# A Nanobody on a Helix-Turn-Helix Domain: Candidate by Candidate

A phenylalanine on a helix of the target, its aromatic ring open to the binder, sat at the heart of this site. The target was a helix-turn-helix domain-containing protein from Rhizobium, and the binder was a nanobody. Helix-turn-helix domains are best known for binding DNA. All the structures and binding verdicts below were computed, not measured.

Target sequence: MVFFDRSEAFLCHELVSVNYYLRGEGFDDTQSYMRPPPRLLVAARLLLGQTQTEVAADSGISAKSIFKAENGTAGIVSVEKLMRHYAAKGVSFIEPGSKQGWGIQTDFLQNDYDTESATLGQ

Starting binder sequence: QVQLVETGGGLVQPGGSLKLSCAASGSLSSDIFMGWYRQAPGKQRELVATMFSDDSTDSEDSVKGRFTISRDNAKNTVYLQMNSLKPEDTAVYYCNAQDPDEVVPNYWGQGTQVTVSS

A model of the two together, with the target as the first chain:
Amino acid sequence: MVFFDRSEAFLCHELVSVNYYLRGEGFDDTQSYMRPPPRLLVAARLLLGQTQTEVAADSGISAKSIFKAENGTAGIVSVEKLMRHYAAKGVSFIEPGSKQGWGIQTDFLQNDYDTESATLGQ
Amino acid sequence: QVQLVETGGGLVQPGGSLKLSCAASGSLSSDIFMGWYRQAPGKQRELVATMFSDDSTDSEDSVKGRFTISRDNAKNTVYLQMNSLKPEDTAVYYCNAQDPDEVVPNYWGQGTQVTVSS
């Protein structure tokens, strides 16, 4: 019988199989287990203008764990929690392809240089 | 502004010991994380050991059992005791402080050379 584990939301499907099945829609799933490099975790936090302490307060992940993730010494669970936190804030990571490396994008930073610079003060 | 000054580097024979010191001055948060990184020629800078604000520590696997990080709270100084040194420990060692209450948290020292050779 199905209980939903990760999102828990759902779903009233066979639990473990449903989670794998929903992820298995993922032709993207071979890459859904890839973790972004530590430098991109730093970049995500900087894009939000957050301190490690602010990320900790928002995400429930300790500042020590955030430090470890940004220095490449955290376990997979902490990195995945950070990825979920950043996704909820509009920051997503783009897994590498055959001709490009890891990327990062936002759904909020849409202003160009001139518009953004005007808000930094004169 | 935080300033970090490293001392204690030098030339030592394999199997020898050195103790690095990093004195921090300026406005330091009680939450600050301090630690040591190293950069060997042609390699990227790597974390060696960290002293967290709660006095817990962590270190790179290749130095566990040989290197010990410690702190003198009265002087805002961290130390790296390096024992059983090997030629592959040859690098510039940098003190680092990270203030988790800052967006760009990193402060770096100037680095001190450690050379392990016959």

Residues are numbered sequentially along each chain, not by an antibody scheme. The central phenylalanine is the target's F67. In the starting model, the binder's F33 (CDR1), T50 and F52 (CDR2), and Q98 (CDR3) all lay against it. Beside it, the target's K64 formed a salt bridge with the binder's D54 and a hydrogen bond with S56, both in CDR2. The rest of CDR3 ran along a target loop and the start of the next helix, where P100, D101 and V103 met R45, G49, Q50, Q52 and T53. Framework residue Y37 hydrogen-bonded to N71. This design was the first baseline.

1. In the D54Y/V103W/P105W variant, the predicted interaction with the target was greatly weakened, and the baseline stood. D54 (CDR2) had formed a salt bridge with K64. In CDR3, V103 had packed against G49 and Q50 while its backbone hydrogen-bonded to R45, and P105 had only grazed R45. No reliable placement emerged for the variant, so its new contacts are unknown. One likely factor is that tyrosine has no negative charge to offer K64.

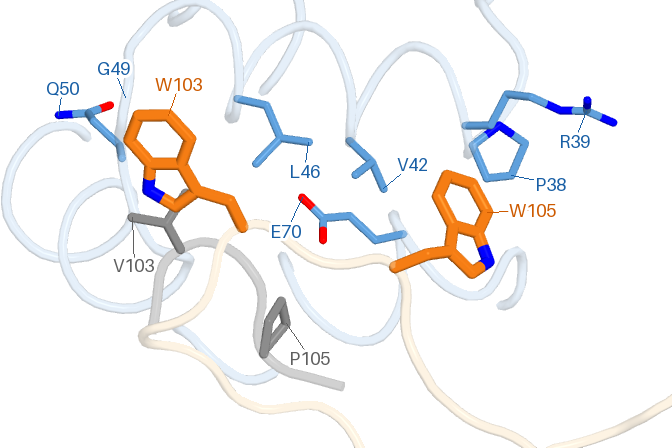
V103W and P105W near the target's R39, L46, G49 and Q50, with the old side chains in gray, the new ones in orange and the target's residues in blue. The close-ups each come from a single predicted structure, whose polar contacts are dashed; some don't hold up in repeat predictions, and the text doesn't count them.

2. Modeling suggested that, upon F33Y/Q98E/E102D, the binder lost affinity for the target. The drop was plain, and the baseline was kept. F33 (CDR1) had covered A63, K64 and F67, Q98 (CDR3) had rested on F67, and E102 (CDR3) had lightly touched R45, T51 and Q52. The variant's pose was too uncertain to read. Glutamate may have suited position 98 poorly, since it sets a charge against the nonpolar ring of F67, but the three edits were not separated.

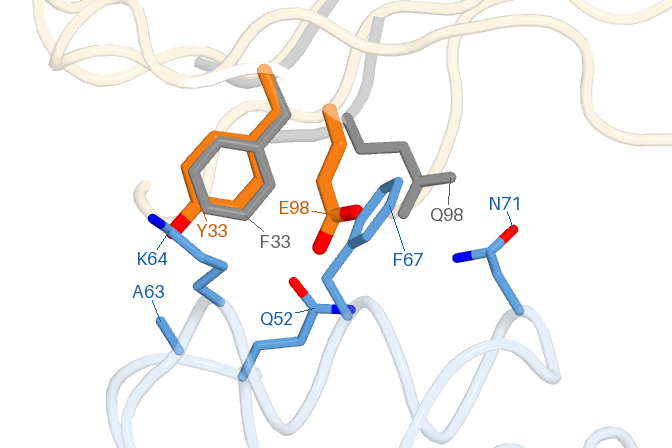
F33Y and Q98E near the target's K64, F67 and N71, with the variant laid onto the earlier design's pose.

3. What was modeled in this case was F33D/P100I/E102R, and it appeared to impair binding to the target severely. The baseline did not change. F33 had been part of the cover over F67. P100 (CDR3) had made backbone hydrogen bonds to Q52 and T53, and E102 had brushed the loop. The model could not settle on a pose. Aspartate at 33 probably contributed, as it swaps an aromatic ring for a small charged group beside F67.

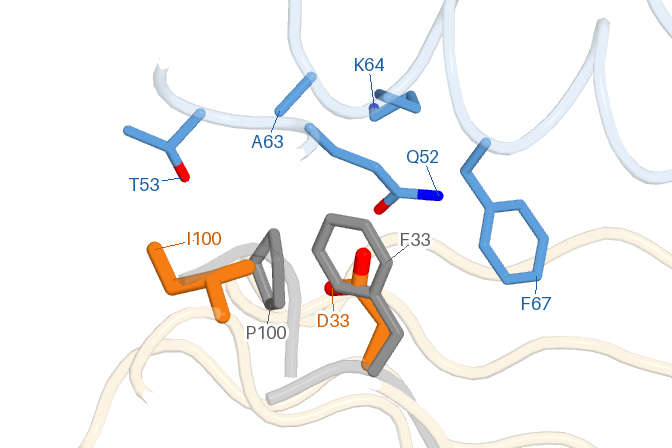
F33D and P100I near the target's Q52, T53, K64 and F67, with the variant laid onto the earlier design's pose.

4. Introducing T50N/D54E/D101E was predicted to lower binding to the target by a wide margin, so the baseline carried on. T50 (CDR2) had packed on F67, D54 had paired with K64, and D101 (CDR3) had hydrogen-bonded to T53. No trustworthy pose was available for comparison. Two of the edits kept the negative charge and only lengthened the side chain, so charge alone may not be enough at these positions.

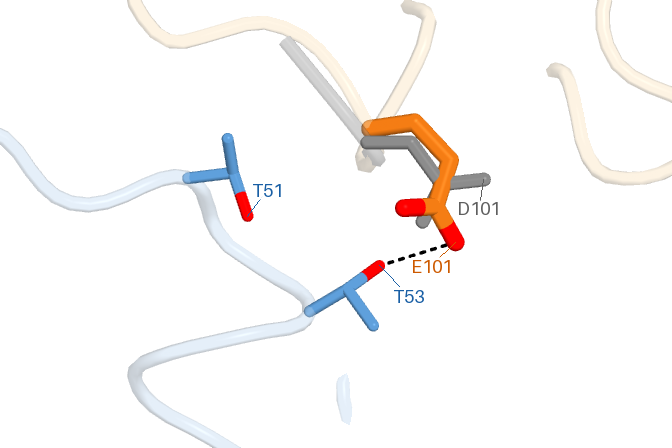
D101E near the target's T51 and T53.

5. In the D54Y/Q98W/P100M variant, the predicted interaction with the target was much weakened, and the baseline was unchanged. The edits touched three separate parts of the interface: D54's salt bridge with K64, Q98's packing on F67, and P100's backbone hydrogen bonds to Q52 and T53. The variant's own contacts could not be read with confidence. Tryptophan is far larger than glutamine, and its bulk may have been hard to fit at 98.

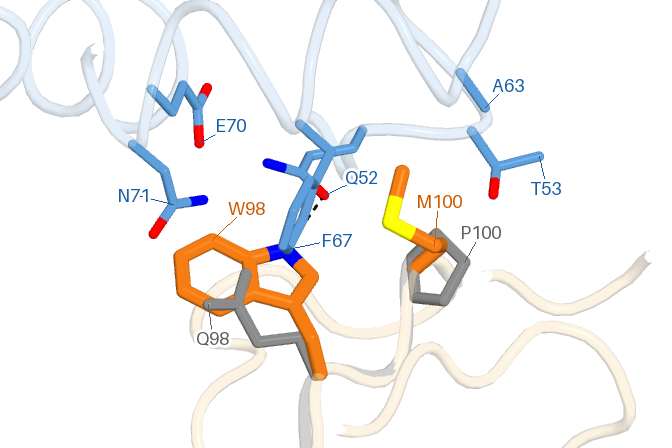
Q98W and P100M near the target's Q52, T53, F67 and N71.

6. Modeling suggested that, upon M34V/D101S/V103I, the binder lost affinity for the target, by a plain margin. The baseline held. M34 (CDR1) had made no steady contact with the target, D101 had hydrogen-bonded to T53, and V103 had packed on G49 and Q50. The pose was again unclear. All three edits were fairly mild in chemistry, and the known contacts do not explain the loss.

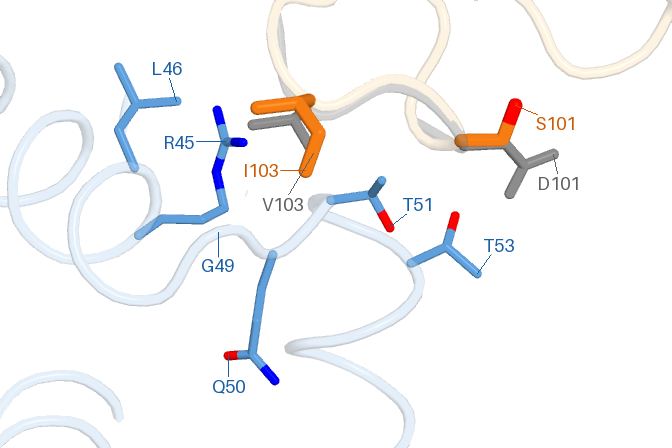
D101S and V103I near the target's R45, G49, Q50 and T53.

7. What was modeled in this case was Q98M/D101S/P105Y, and it appeared to leave binding to the target about where it was. With no clear gain, the baseline stayed. This time the contacts could be read. M98 still packed on F67 and also reached Q52. S101 gave up D101's hydrogen bond to T53 and only skimmed T51 and T53, while Y105 lost P105's faint touch on R45. The wider packing at 98 may have offset the lost hydrogen bond.

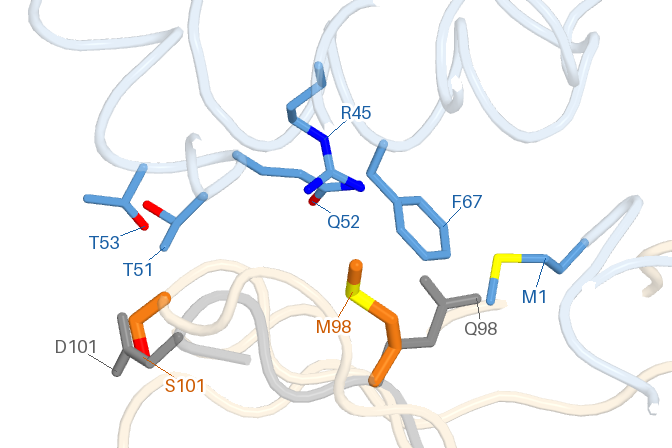
Q98M and D101S near the target's T51, Q52, T53 and F67, with the old binder laid onto the new pose.

8. Introducing F33G/F52Y/P100A was predicted to lower binding to the target greatly, and the baseline remained in place. F33 and F52 had both packed on K64 and F67, F33 from CDR1 and F52 from CDR2, while P100 had held Q52 and T53 through its backbone. The model gave no dependable pose. Glycine has no side chain to lay over F67, which is a probable part of the loss.

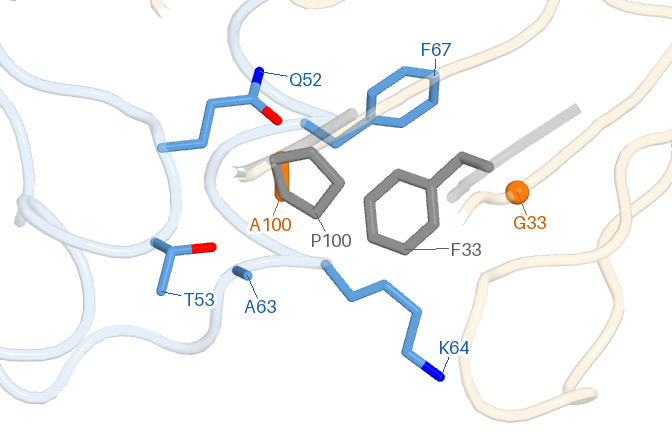
F33G and P100A near the target's Q52, T53, K64 and F67.

9. In the F52Y/D54Q/D101S variant, the predicted interaction with the target was plainly weakened. The baseline went forward as before. F52 had packed on K64 and F67, D54 had formed the salt bridge with K64, and D101 had hydrogen-bonded to T53. The new contacts could not be resolved. Glutamine is polar but uncharged, so it could not have replaced D54's salt bridge, though the other two edits may also have mattered.

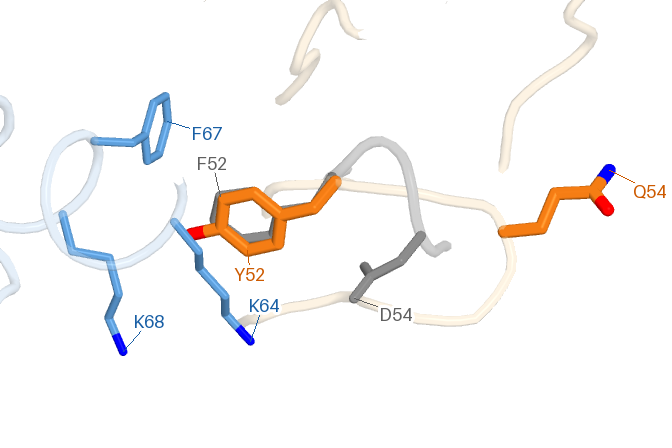
F52Y and D54Q near the target's K64, F67 and K68.

10. Modeling suggested that, upon F52R/D54F/D101L, the binder lost much of its affinity for the target, and the baseline was retained. Before the edits, F52 had lain on K64 and F67, D54 had paired with K64, and D101 had hydrogen-bonded to T53. No firm pose followed. The pair in CDR2 probably hurt through charge: a positive arginine arrived near K64 just as the negative aspartate left.

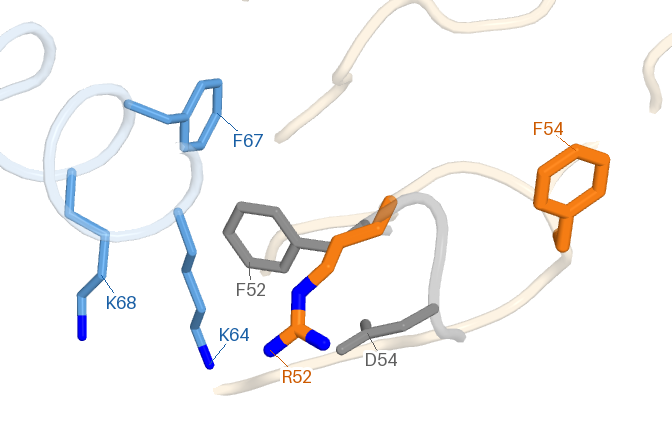
F52R and D54F near the target's K64, F67 and K68.

11. What was modeled in this case was F33Y/D101N/V103M, and it appeared to enhance binding to the target. The gain was plain, and this candidate became the new baseline. Y33 still packed on F67, though not on A63 or K64. N101 kept the hydrogen bond to T53. M103 kept the backbone hydrogen bond to R45 and packed on L46 and T51 as well as G49 and Q50. The longer methionine may account for that wider reach, but the edits came together and none can be credited alone.

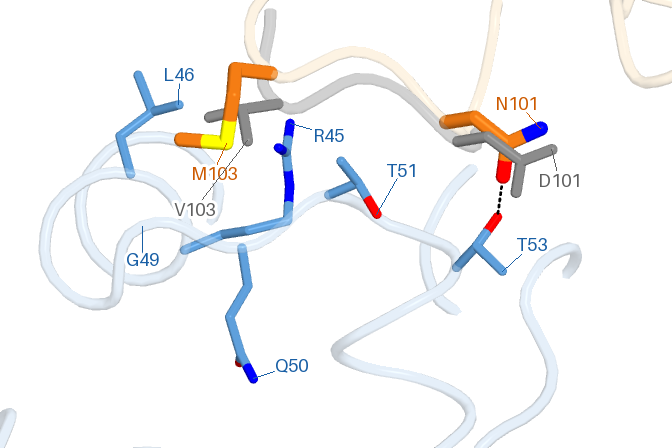
D101N and V103M near the target's R45, L46, Q50 and T53.

12. Introducing T50W/D54W/P100F was predicted to lower binding to the target by a large margin, so the new baseline stood. T50 had packed on F67, D54 had held K64, and P100 had hydrogen-bonded through its backbone to Q52 and T53. The variant's arrangement stayed uncertain. Three large aromatic side chains had replaced smaller ones, and crowding is a plausible cause.

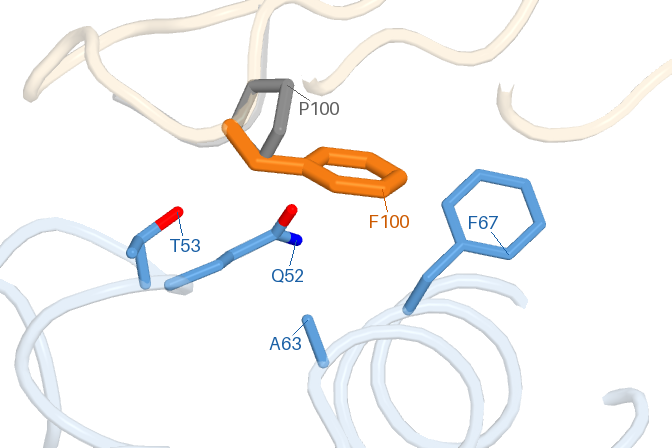
P100F near the target's Q52, T53, A63 and F67.

13. In the Y33L/P100H/M103Y variant, the predicted interaction with the target was weakened severely, and the baseline was kept. Y33 had packed on F67, P100 had bonded to Q52 and T53 through its backbone, and M103 had spread over L46, G49, Q50 and T51. None of the replacement contacts could be established. Leucine is nonpolar but not aromatic, so it may have made a poorer partner for the F67 ring.

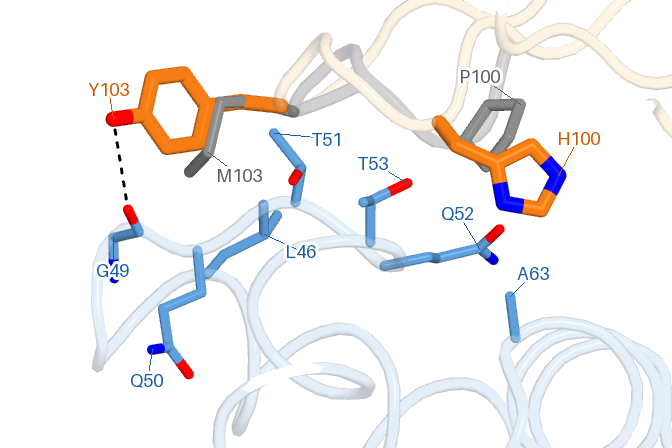
P100H and M103Y near the target's L46, Q50, Q52 and T53.

14. Modeling suggested that, upon Y33L/D54Y/E102K, the binder lost a great deal of affinity for the target. The baseline was unaltered. Y33 had packed on F67, D54 had bridged to K64, and E102 had lightly touched R45 and T51. The pose could not be trusted. The edits at 54 and 102 both made the binder less negative near positively charged target residues, K64 and R45, which probably worked against it.

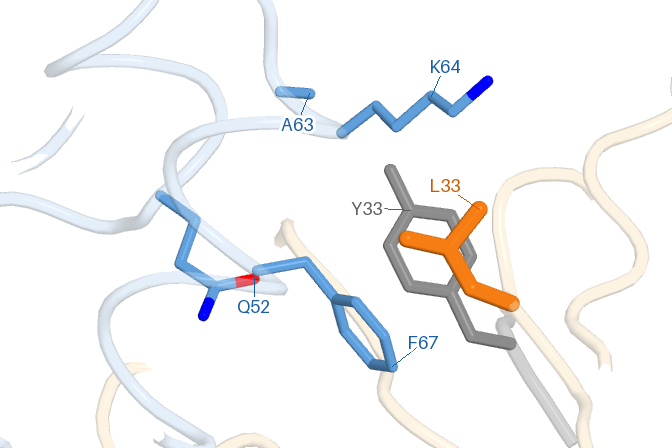
Y33L near the target's Q52, A63, K64 and F67.

15. What was modeled in this case was F52L/P100R/P105V, and it appeared to impair binding to the target heavily, leaving the baseline in place. F52 had packed on K64 and F67, P100 had supplied backbone hydrogen bonds to Q52 and T53, and P105 had just touched R45. The contacts after the edits are unknown. Arginine at 100 brought both bulk and positive charge to a spot held by a compact proline, which may have been disruptive.

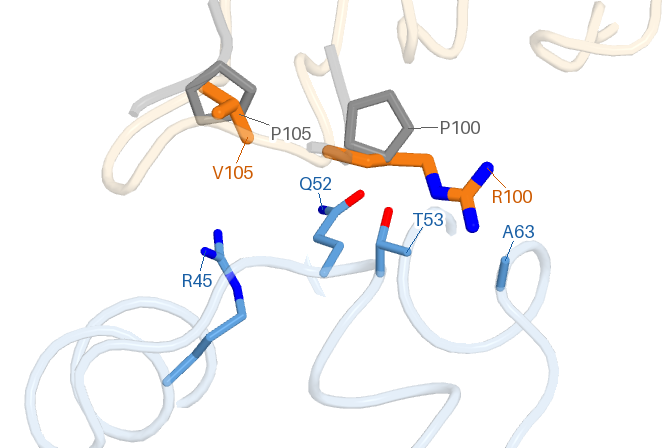
P100R and P105V near the target's R45, Q52 and T53.

16. Introducing F52K/S56N/E102F was predicted to lower binding to the target sharply, and the baseline persisted. F52 had lain across K64 and F67, S56 had hydrogen-bonded to K64, and E102 had made slight contact with R45 and T51. The model offered no clear view of the variant. Lysine at 52 probably repelled the target's K64, since both carry positive charge.

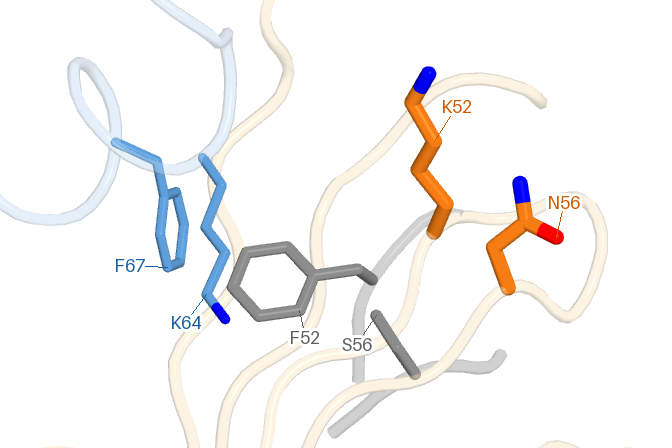
F52K and S56N near the target's K64 and F67.

17. In the D55G/Q98N/M103V variant, the predicted interaction with the target was greatly strengthened, and this candidate became the baseline. D55 (CDR2) had made no steady contact, and neither did G55. Q98 had packed on F67 and hydrogen-bonded to N71; N98 kept the packing but bonded to Q52 instead. V103 packed only on G49, yet its backbone still bonded to R45. Elsewhere, Y33's side chain gained a hydrogen bond to the backbone of K64, L47 (framework) packed on N71, and F52 reached K68. These added contacts may explain the gain, but no single edit can be given the credit.

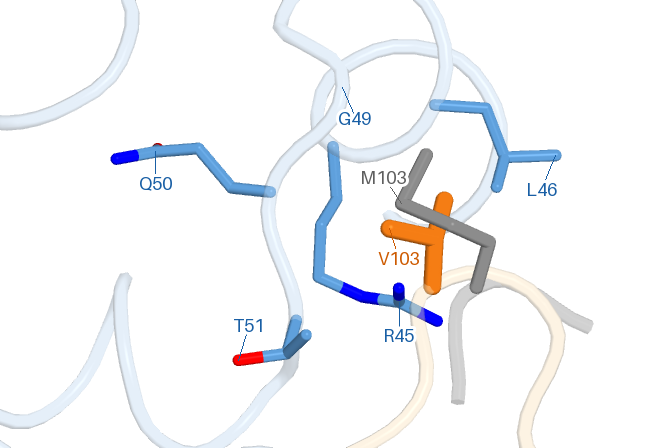
M103V near the target's R45, L46, G49 and Q50.

18. Modeling suggested that, upon Y33H/F52V/S56E, the binder lost affinity for the target by a wide margin, so the baseline was not replaced. H33 still packed on F67 but lost the hydrogen bond to K64's backbone. V52 kept K64 and F67 but let go of K68. E56 formed salt bridges with K64 and K68, yet Y37 and L47 lost N71, and T50 lost F67. The new charge pairs apparently did not make up for the contacts lost across the interface.

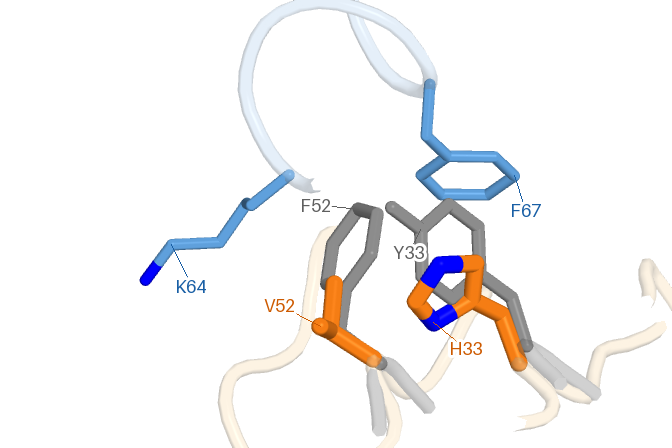
Y33H and F52V near the target's K64 and F67, with the old binder laid onto the new pose.

The best design overall was therefore candidate 17, predicted to bind far better than the starting design, with moderate confidence in its interface. It differed from the start by F33Y, D55G, Q98N and D101N; position 103 had returned to valine.

Final binder sequence: QVQLVETGGGLVQPGGSLKLSCAASGSLSSDIYMGWYRQAPGKQRELVATMFSDGSTDSEDSVKGRFTISRDNAKNTVYLQMNSLKPEDTAVYYCNANDPNEVVPNYWGQGTQVTVSS

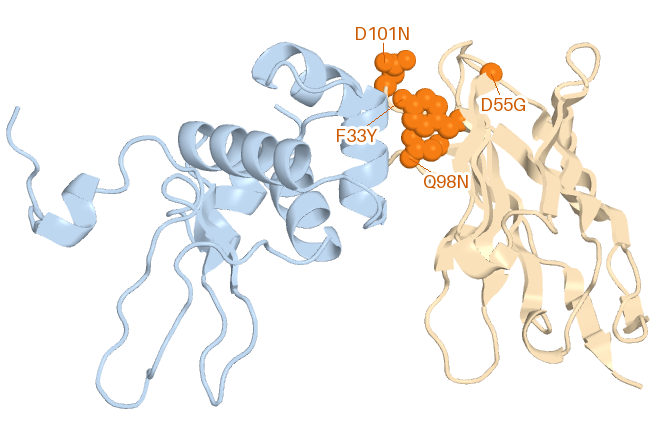
The whole final complex, with the target in pale blue, the binder in pale orange and the side chains that differ from the start as orange spheres.

What does this target want from a binder? The predictions favor aromatic cover for F67, first of all. At 33, tyrosine was carried into the final design, although it also appeared in one weaker candidate; aspartate, glycine, leucine and histidine appeared only in much weaker ones. At 52, phenylalanine was never bettered, and even tyrosine came only with losses.

Beside that ring, K64 calls for a negative partner. Aspartate at 54 outlasted every replacement, including glutamate, so size seems to matter as well as charge. Positive side chains at 52 are best avoided. T50 and S56 also favored staying as they were, and extra negative charge at 56 did not rescue its candidate.

In CDR3, the safest choice at 100 was proline, whose backbone met Q52 and T53; all six substitutes came with large losses. At 98, a modest uncharged side chain looked best: asparagine was in the final design, methionine in a candidate that held level, and glutamate and tryptophan in weaker ones. At 101, asparagine kept the hydrogen bond to T53, while serine never came with a gain. At 103, valine and methionine both served, whereas the bulky aromatics tryptophan and tyrosine came with large losses.

Since edits always arrived in threes, these are preferences drawn from combinations, not proven effects of single residues.